# Fitting a helical minibinder to a repressor surface

The surface covered here belongs to a repressor protein, possibly a single domain of it. It runs from a helical patch across neighboring loops that include the target's N-terminus, and a 75-residue minibinder lies over it. All structures and binding effects below are computed rather than measured, so they may not hold experimentally.

Target sequence: MTFDYSSLNGRIIEKFGSQYNFAREMGLSERSISLKLNGKVGWKQAEIAKAVSILGIETADIPRYFFNLQVQNN

Starting binder: DEEEEEEEEEEEEEEDNSPVARKIREIRILKRAAKRQIRLFRRQGDPNSHQAKILKSNAKTLLELKYAPIEELAQ

Computed backbone of the complex, before any changes:
Amino acid sequence: MTFDYSSLNGRIIEKFGSQYNFAREMGLSERSISLKLNGKVGWKQAEIAKAVSILGIETADIPRYFFNLQVQNN
Amino acid sequence: DEEEEEEEEEEEEEEDNSPVARKIREIRILKRAAKRQIRLFRRQGDPNSHQAKILKSNAKTLLELKYAPIEELAQ
Repeated sequence: MTFDYSSLNGRIIEKFGSQYNFAREMGLSERSISLKLNGKVGWKQAEIAKAVSILGIETADIPRYFFNLQVQNN
Repeated sequence: DEEEEEEEEEEEEEEDNSPVARKIREIRILKRAAKRQIRLFRRQGDPNSHQAKILKSNAKTLLELKYAPIEELAQ
């Protein structure tokens, strides 16, 4: 069981060109962003609110981008 | 005695594209996502595992996001 952040990663690259640029805009370190995108650390409400604002993500899509829980291939 | 009504799918209950109707649909979507996190949390063998803690935190976060859209509409 893992979180699938592939859609979020794609949106980040589309809007900011890199995770580094996204981290700068979020006010977070590159490491913090990397840990969140690797499922090692969760997202806080304020972080998600800011992320959807700067990425142009609709509230209805938040579960797909940030809470997309996937079962490993089988 | 009160009959238990199942929580029904509230998606597309009425086709209304007003800002309020869109927020209500968003709230339903976030509520469902939070319930999924709680359901998976309850199926963890260890409620203090890293995965269980993330699932519980996710449910809380989704519910907090749910309330924020309502406040924006109410002003």

At the start, binder helix 3 lays Glu26, Ile29, Leu30 and Ala33 along target Thr59, Ala60, Ile62 and Pro63, while its Leu40 reaches target Met1 and Leu69. Binder helix 4 runs from target Met1 and Phe3, past Phe67, to Gln45 and Ile48.

Every edit is to the binder. Each candidate is built on and compared with the baseline, meaning the best design so far.

## Candidate 1: p.Leu62Asn

The predicted affinity of the p.Leu62Asn variant comes out behind the baseline's. Leu62, in binder helix 4, rests against target Phe67, and with asparagine there the binder cannot be placed reliably. A polar amide is probably a poor substitute for leucine's hydrocarbon against an aromatic ring. Leucine stays.

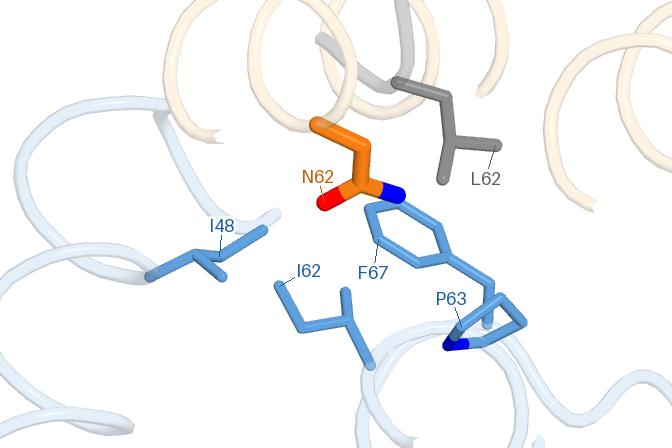
The p.Leu62Asn edit overlaid on the earlier pose, with the old side chain gray, the new one orange, and target Ile48, Ile62, Pro63 and Phe67 blue. Throughout, dashed lines are the polar contacts of just the one model drawn; a bond that most other predictions lack is treated as absent in the text.

## Candidate 2: p.Ala33Gly + p.Gln44Phe

With p.Ala33Gly + p.Gln44Phe, computed binding comes out far weaker than for the baseline. In binder helix 3, Ala33 sits on target Pro63 and Gln44 only grazes target Met1. The variant has no dependable bound arrangement. Glycine removes a packing methyl and tends to loosen helices, while phenylalanine adds bulk at the rim, so either could be responsible. Both are dropped.

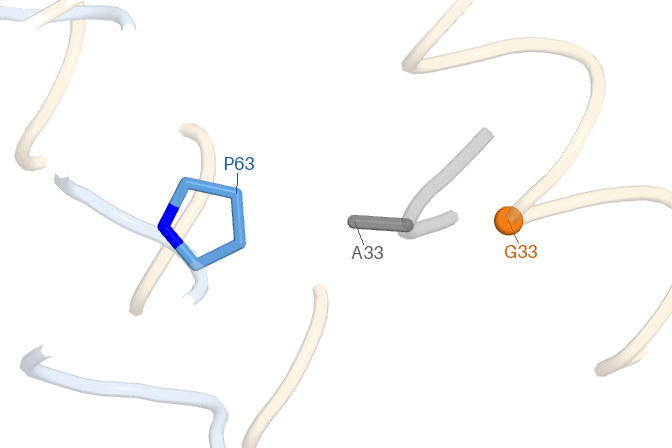
The p.Ala33Gly edit overlaid on the earlier pose, beside target Pro63.

## Candidate 3: p.His50Asp + p.Asn58Phe

For this binder, p.His50Asp + p.Asn58Phe is predicted to hinder binding severely. In binder helix 4, His50 brushes target Gly39 and Lys40, and Asn58 lies against target Phe67. Afterward the binder's placement is uncertain. The new ring may crowd Phe67, although the aspartate could also contribute. Neither edit is kept.

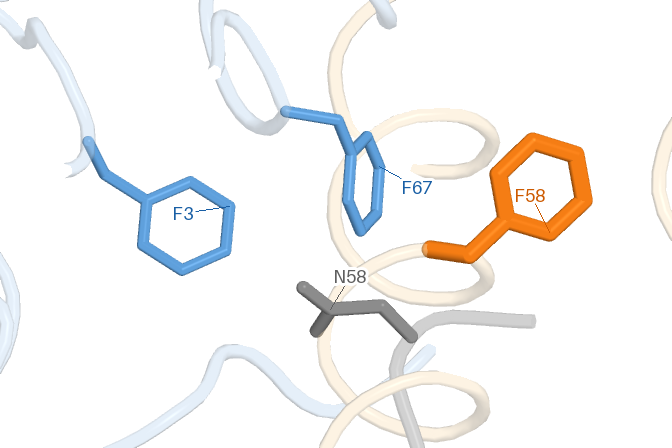
The p.Asn58Phe edit overlaid on the earlier pose, near target Phe3 and Phe67.

## Candidate 4: p.Glu13Asp

With p.Glu13Asp in place, the target is predicted to be engaged about as well as by the baseline. This position in binder helix 2 makes no lasting target contact with either residue. Shortening the side chain while keeping its charge plausibly changes little, and the baseline retains glutamate.

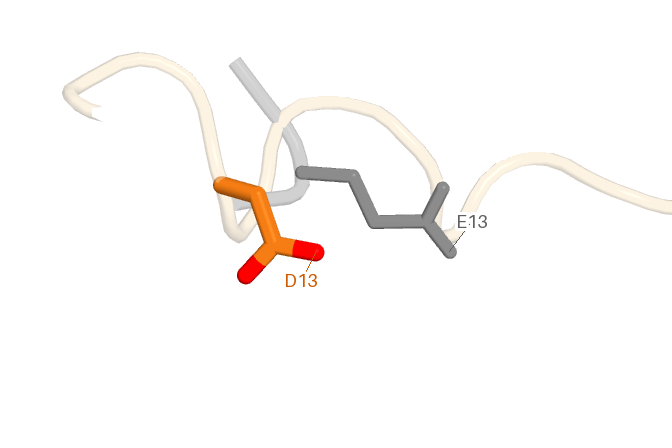
The p.Glu13Asp edit, with the old binder overlaid on the new pose and no target residue close enough to draw.

## Candidate 5: p.Leu40Ala + p.Ile54Leu

Against the target, p.Leu40Ala + p.Ile54Leu makes for a better predicted binder. In binder helix 3, Leu40 packs against target Met1 and Leu69, whereas alanine only skims Leu69. In helix 4, position 54 meets target Phe3 both before and after.

The new contacts appear elsewhere: binder Gln37 hydrogen-bonds to the backbone of target Phe67, and binder Leu55 reaches target Phe3. Trimming one side chain and reshaping another may let the helices settle more snugly, though neither edit can be credited alone. Both enter the baseline.

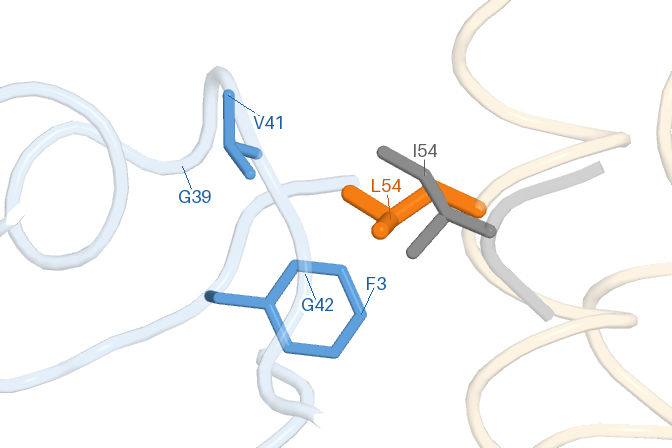
The p.Ile54Leu edit among target Phe3, Gly39, Val41 and Gly42.

## Candidate 6: p.His50Tyr + p.Asn58Met

Set against the baseline, the modelled affinity of p.His50Tyr + p.Asn58Met falls far behind. In the current baseline, binder His50 hydrogen-bonds to the backbone of target Lys40, and binder Asn58 still meets target Phe67. The variant yields no trustworthy complex. Tyrosine may not reproduce the hydrogen-bond geometry, or methionine may be too long for its site. The pair is discarded.

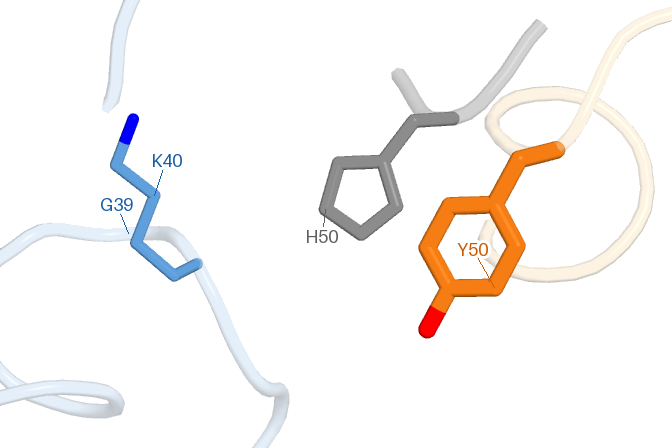
The p.His50Tyr edit overlaid on the earlier pose, next to target Gly39 and Lys40.

## Candidate 7: p.Pro69Val

With p.Pro69Val, predicted binding comes out far stronger than for the baseline. Proline here in binder helix 4 has no persistent target contact, and valine just brushes target Thr59. So light a touch hardly explains the gain. Proline lacks the backbone NH used in helical hydrogen bonds, so replacing it may steady the segment carrying binder Leu62 and Leu65. Valine is carried forward.

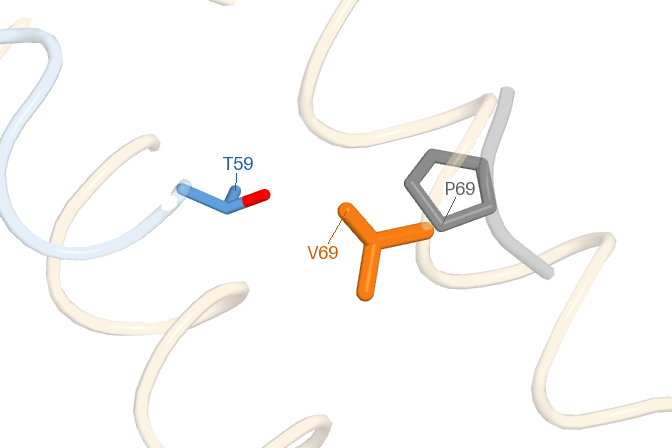
The p.Pro69Val edit near target Thr59.

## Candidate 8: p.Glu14Ala + p.Lys66Met

For this binder, p.Glu14Ala + p.Lys66Met is computed to be roughly binding-neutral. Neither position, in binder helices 2 and 4 respectively, holds a target contact before or after. Binder Thr61 loses its packing against target Lys44, apparently at little cost. The baseline is unchanged.

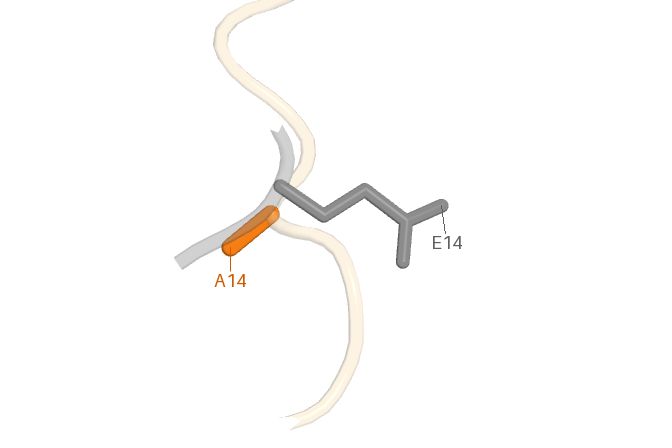
The p.Glu14Ala edit, with no target residue near enough to show.

## Candidate 9: p.Asp1Ser

With p.Asp1Ser in place, the target is expected to be engaged better than by the baseline. The binder's first residue lies in a loop and has no stable target contact in either form, so contacts do not explain the result. Removing a negative charge from a very acidic stretch might play a part. Serine joins the baseline.

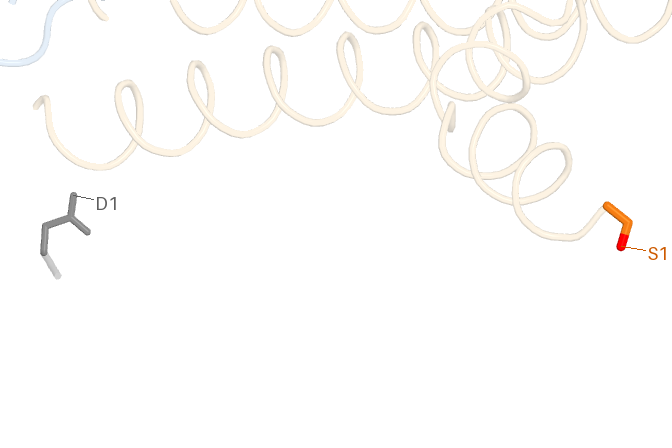
The p.Asp1Ser edit, with the old binder overlaid on the new pose and no target residue within drawing range.

## Candidate 10: p.Leu30Phe + p.Arg43Trp

Against the target, p.Leu30Phe + p.Arg43Trp makes for a much worse predicted binder. In binder helix 3, Leu30 rests on target Pro63, and phenylalanine extends that contact to target Thr59 and Ile62. Binder position 43 has no regular partner either way.

Meanwhile, target Phe3 loses binder Leu54 and picks up binder Asn58. The larger ring may shift how the helices sit, though tryptophan cannot be excluded as the cause. Extra local contact need not improve the whole fit, and both edits are dropped.

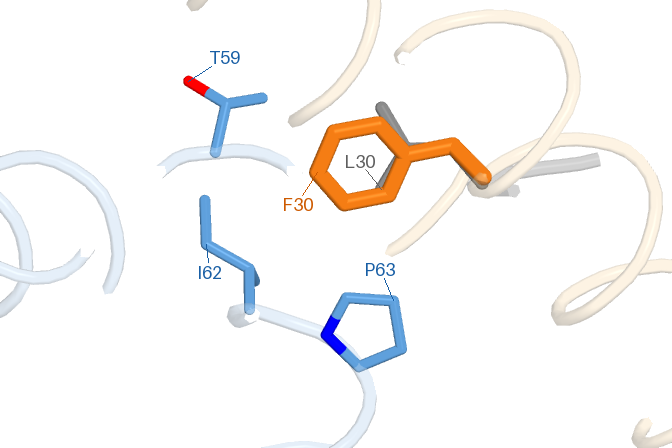
The p.Leu30Phe edit beside target Thr59, Ile62 and Pro63.

## Candidate 11: p.Gln51Trp

The computed affinity of the p.Gln51Trp variant trails the baseline's by a wide margin. Gln51, in binder helix 4, both packs against target Met1 and hydrogen-bonds to its backbone. With tryptophan, no convincing bound position emerges. The bulky indole probably cannot make the same bond in the space that suits a flexible amide. Glutamine stays.

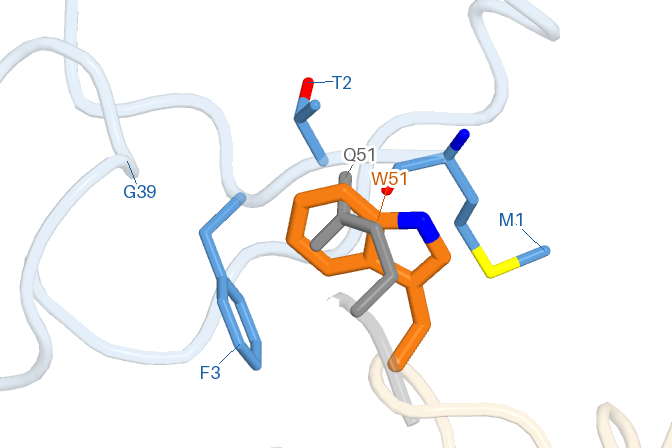
The p.Gln51Trp edit with target Met1, Thr2, Phe3 and Gly39.

## Candidate 12: p.Glu64Phe

With p.Glu64Phe, modelled binding comes out weaker than for the baseline. Glu64, in binder helix 4, lightly touches target Gln45, while phenylalanine finds no consistent partner. Binder Gln37 gains contact with target Phe3, but binder Leu65 comes away from target Gln45 and Ile48. The cost likely lies in disturbing this neighboring leucine, and the edit is not kept.

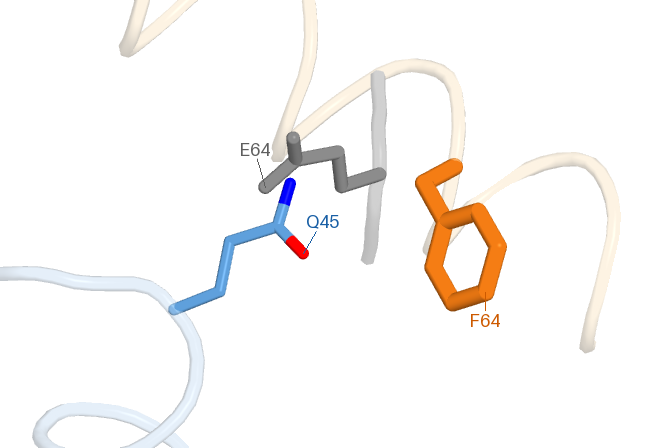
The p.Glu64Phe edit near target Gln45.

## Candidate 13: p.Leu30His + p.Asn58Leu

For this binder, p.Leu30His + p.Asn58Leu is expected to hinder binding greatly. Binder Leu30 and Asn58 cover target Pro63 and Phe67 respectively, and the variant cannot be positioned with any certainty. Histidine brings a polar ring to a nonpolar contact, while leucine removes an amide.

Both are rejected. Every pair that replaces Asn58 with a hydrophobic residue has fared much worse, which is suggestive, but none isolates that position.

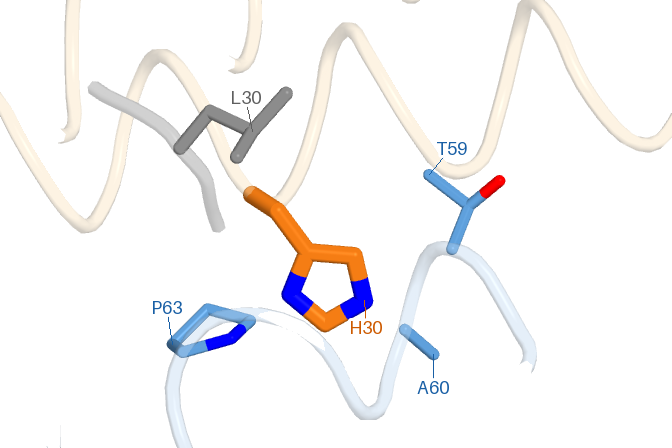
The p.Leu30His edit beside target Thr59, Ala60 and Pro63.

## Candidate 14: p.Val69Tyr

With p.Val69Tyr in place, predicted engagement of the target is far poorer than for the baseline. Binder Val69 only grazes target Thr59, whereas tyrosine packs against it. Tyrosine also has a backbone NH, so simply avoiding proline is not enough. The site seems to prefer a compact side chain, perhaps because a large ring interferes with the seating of helix 4. Valine remains.

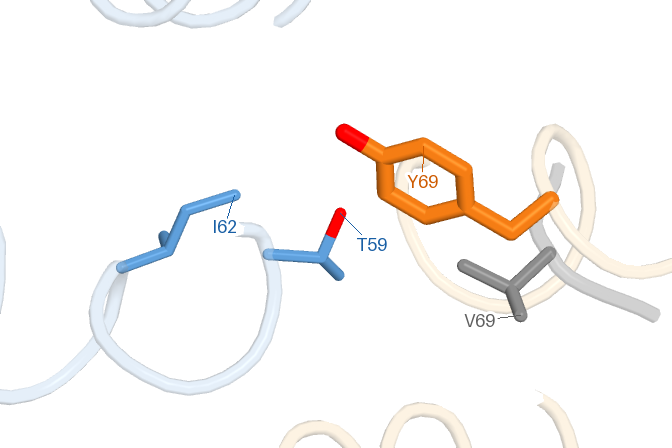
The p.Val69Tyr edit with target Thr59 and Ile62.

## Candidate 15: p.Leu65Ser

Against the target, p.Leu65Ser is predicted to make a far worse binder. Leu65, in binder helix 4, nestles among target Gln45, Ile48 and Ile62, and serine maintains none of those contacts. A short, polar side chain presumably leaves this largely hydrophobic patch unfilled. Because the edit comes alone, it is good evidence for Leu65, which stays.

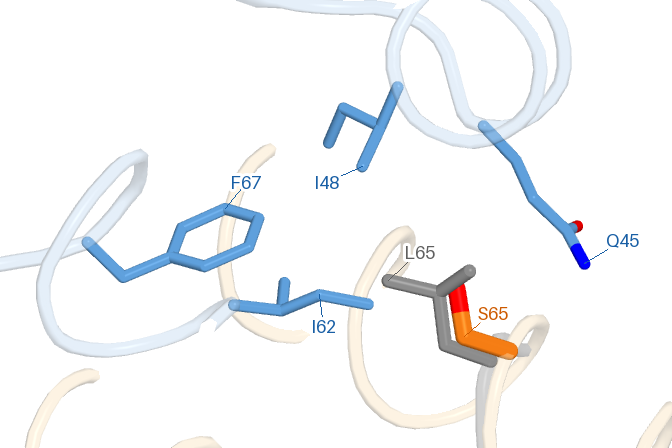
The p.Leu65Ser edit among target Gln45, Ile48, Ile62 and Phe67.

## Candidate 16: p.Glu26Leu

The predicted affinity of the p.Glu26Leu variant lands behind the baseline's. Both side chains, from binder helix 3, lie against target Thr59 and Ala60, so the contacts offer no explanation. Glutamate may suit this spot because it can pack with its methylenes while leaving its charge in water. It is retained.

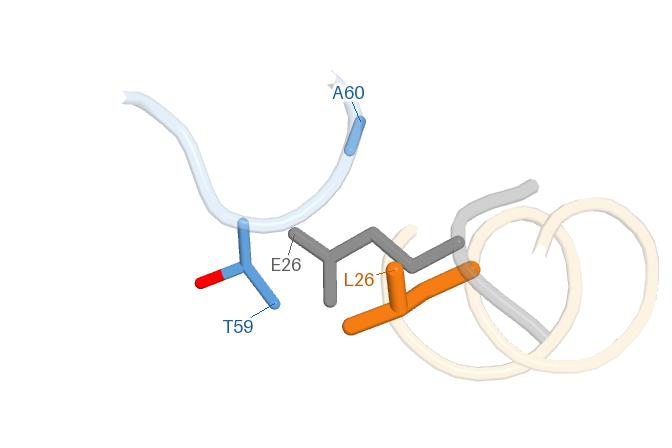
The p.Glu26Leu edit next to target Thr59 and Ala60.

## Candidate 17: p.Thr61Val

With p.Thr61Val, computed binding comes out about equal to the baseline's. Thr61, in binder helix 4, packs against target Gln45 and Phe67, and the similarly shaped valine does so too while also meeting target Lys44. Shape seems to matter more here than the hydroxyl. The baseline keeps threonine.

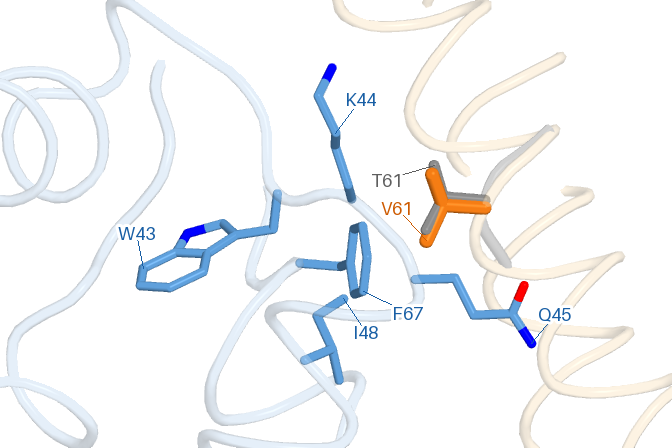
The p.Thr61Val edit with target Trp43, Lys44, Gln45, Ile48 and Phe67.

## The resulting design: p.Asp1Ser + p.Leu40Ala + p.Ile54Leu + p.Pro69Val

The best design overall is candidate 9, which carries these four edits. It is predicted to bind far better than the starting design, and its interface is modelled with confidence.

Final binder: SEEEEEEEEEEEEEEDNSPVARKIREIRILKRAAKRQIRAFRRQGDPNSHQAKLLKSNAKTLLELKYAVIEELAQ

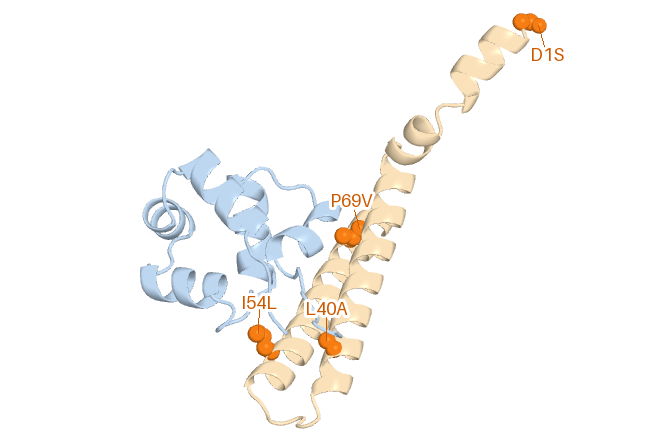
The whole final complex, with the target pale blue, the binder pale orange and the side chains that differ from the start as orange spheres.

## What this target wants from a binder

The predictions favor aliphatic side chains along binder helix 4: Leu65 against target Gln45, Ile48 and Ile62, Leu62 on target Phe67, and Leu54 and Leu55 around target Phe3. Single edits support Leu62 and Leu65 directly, and position 61 accepts threonine or valine. On binder helix 3, Ile29, Leu30 and Ala33 cover target Pro63, with glutamate preferred over leucine at position 26.

The favored design also uses polar side chains to grip the backbone of the target's loops, with binder Gln37, His50 and Gln51 bonding to target Phe67, Lys40 and Met1 respectively. It keeps binder Asn58 against target Phe67, although the evidence there comes only from paired edits. Elsewhere in the binder, the predictions prefer compact Val69, Ala40 together with Leu54, and Ser1.

They argue against small polar replacements for binder Leu62 or Leu65, and against large aromatics at binder positions 51, 64, 69 and possibly 30, even where the ring adds contact with the target.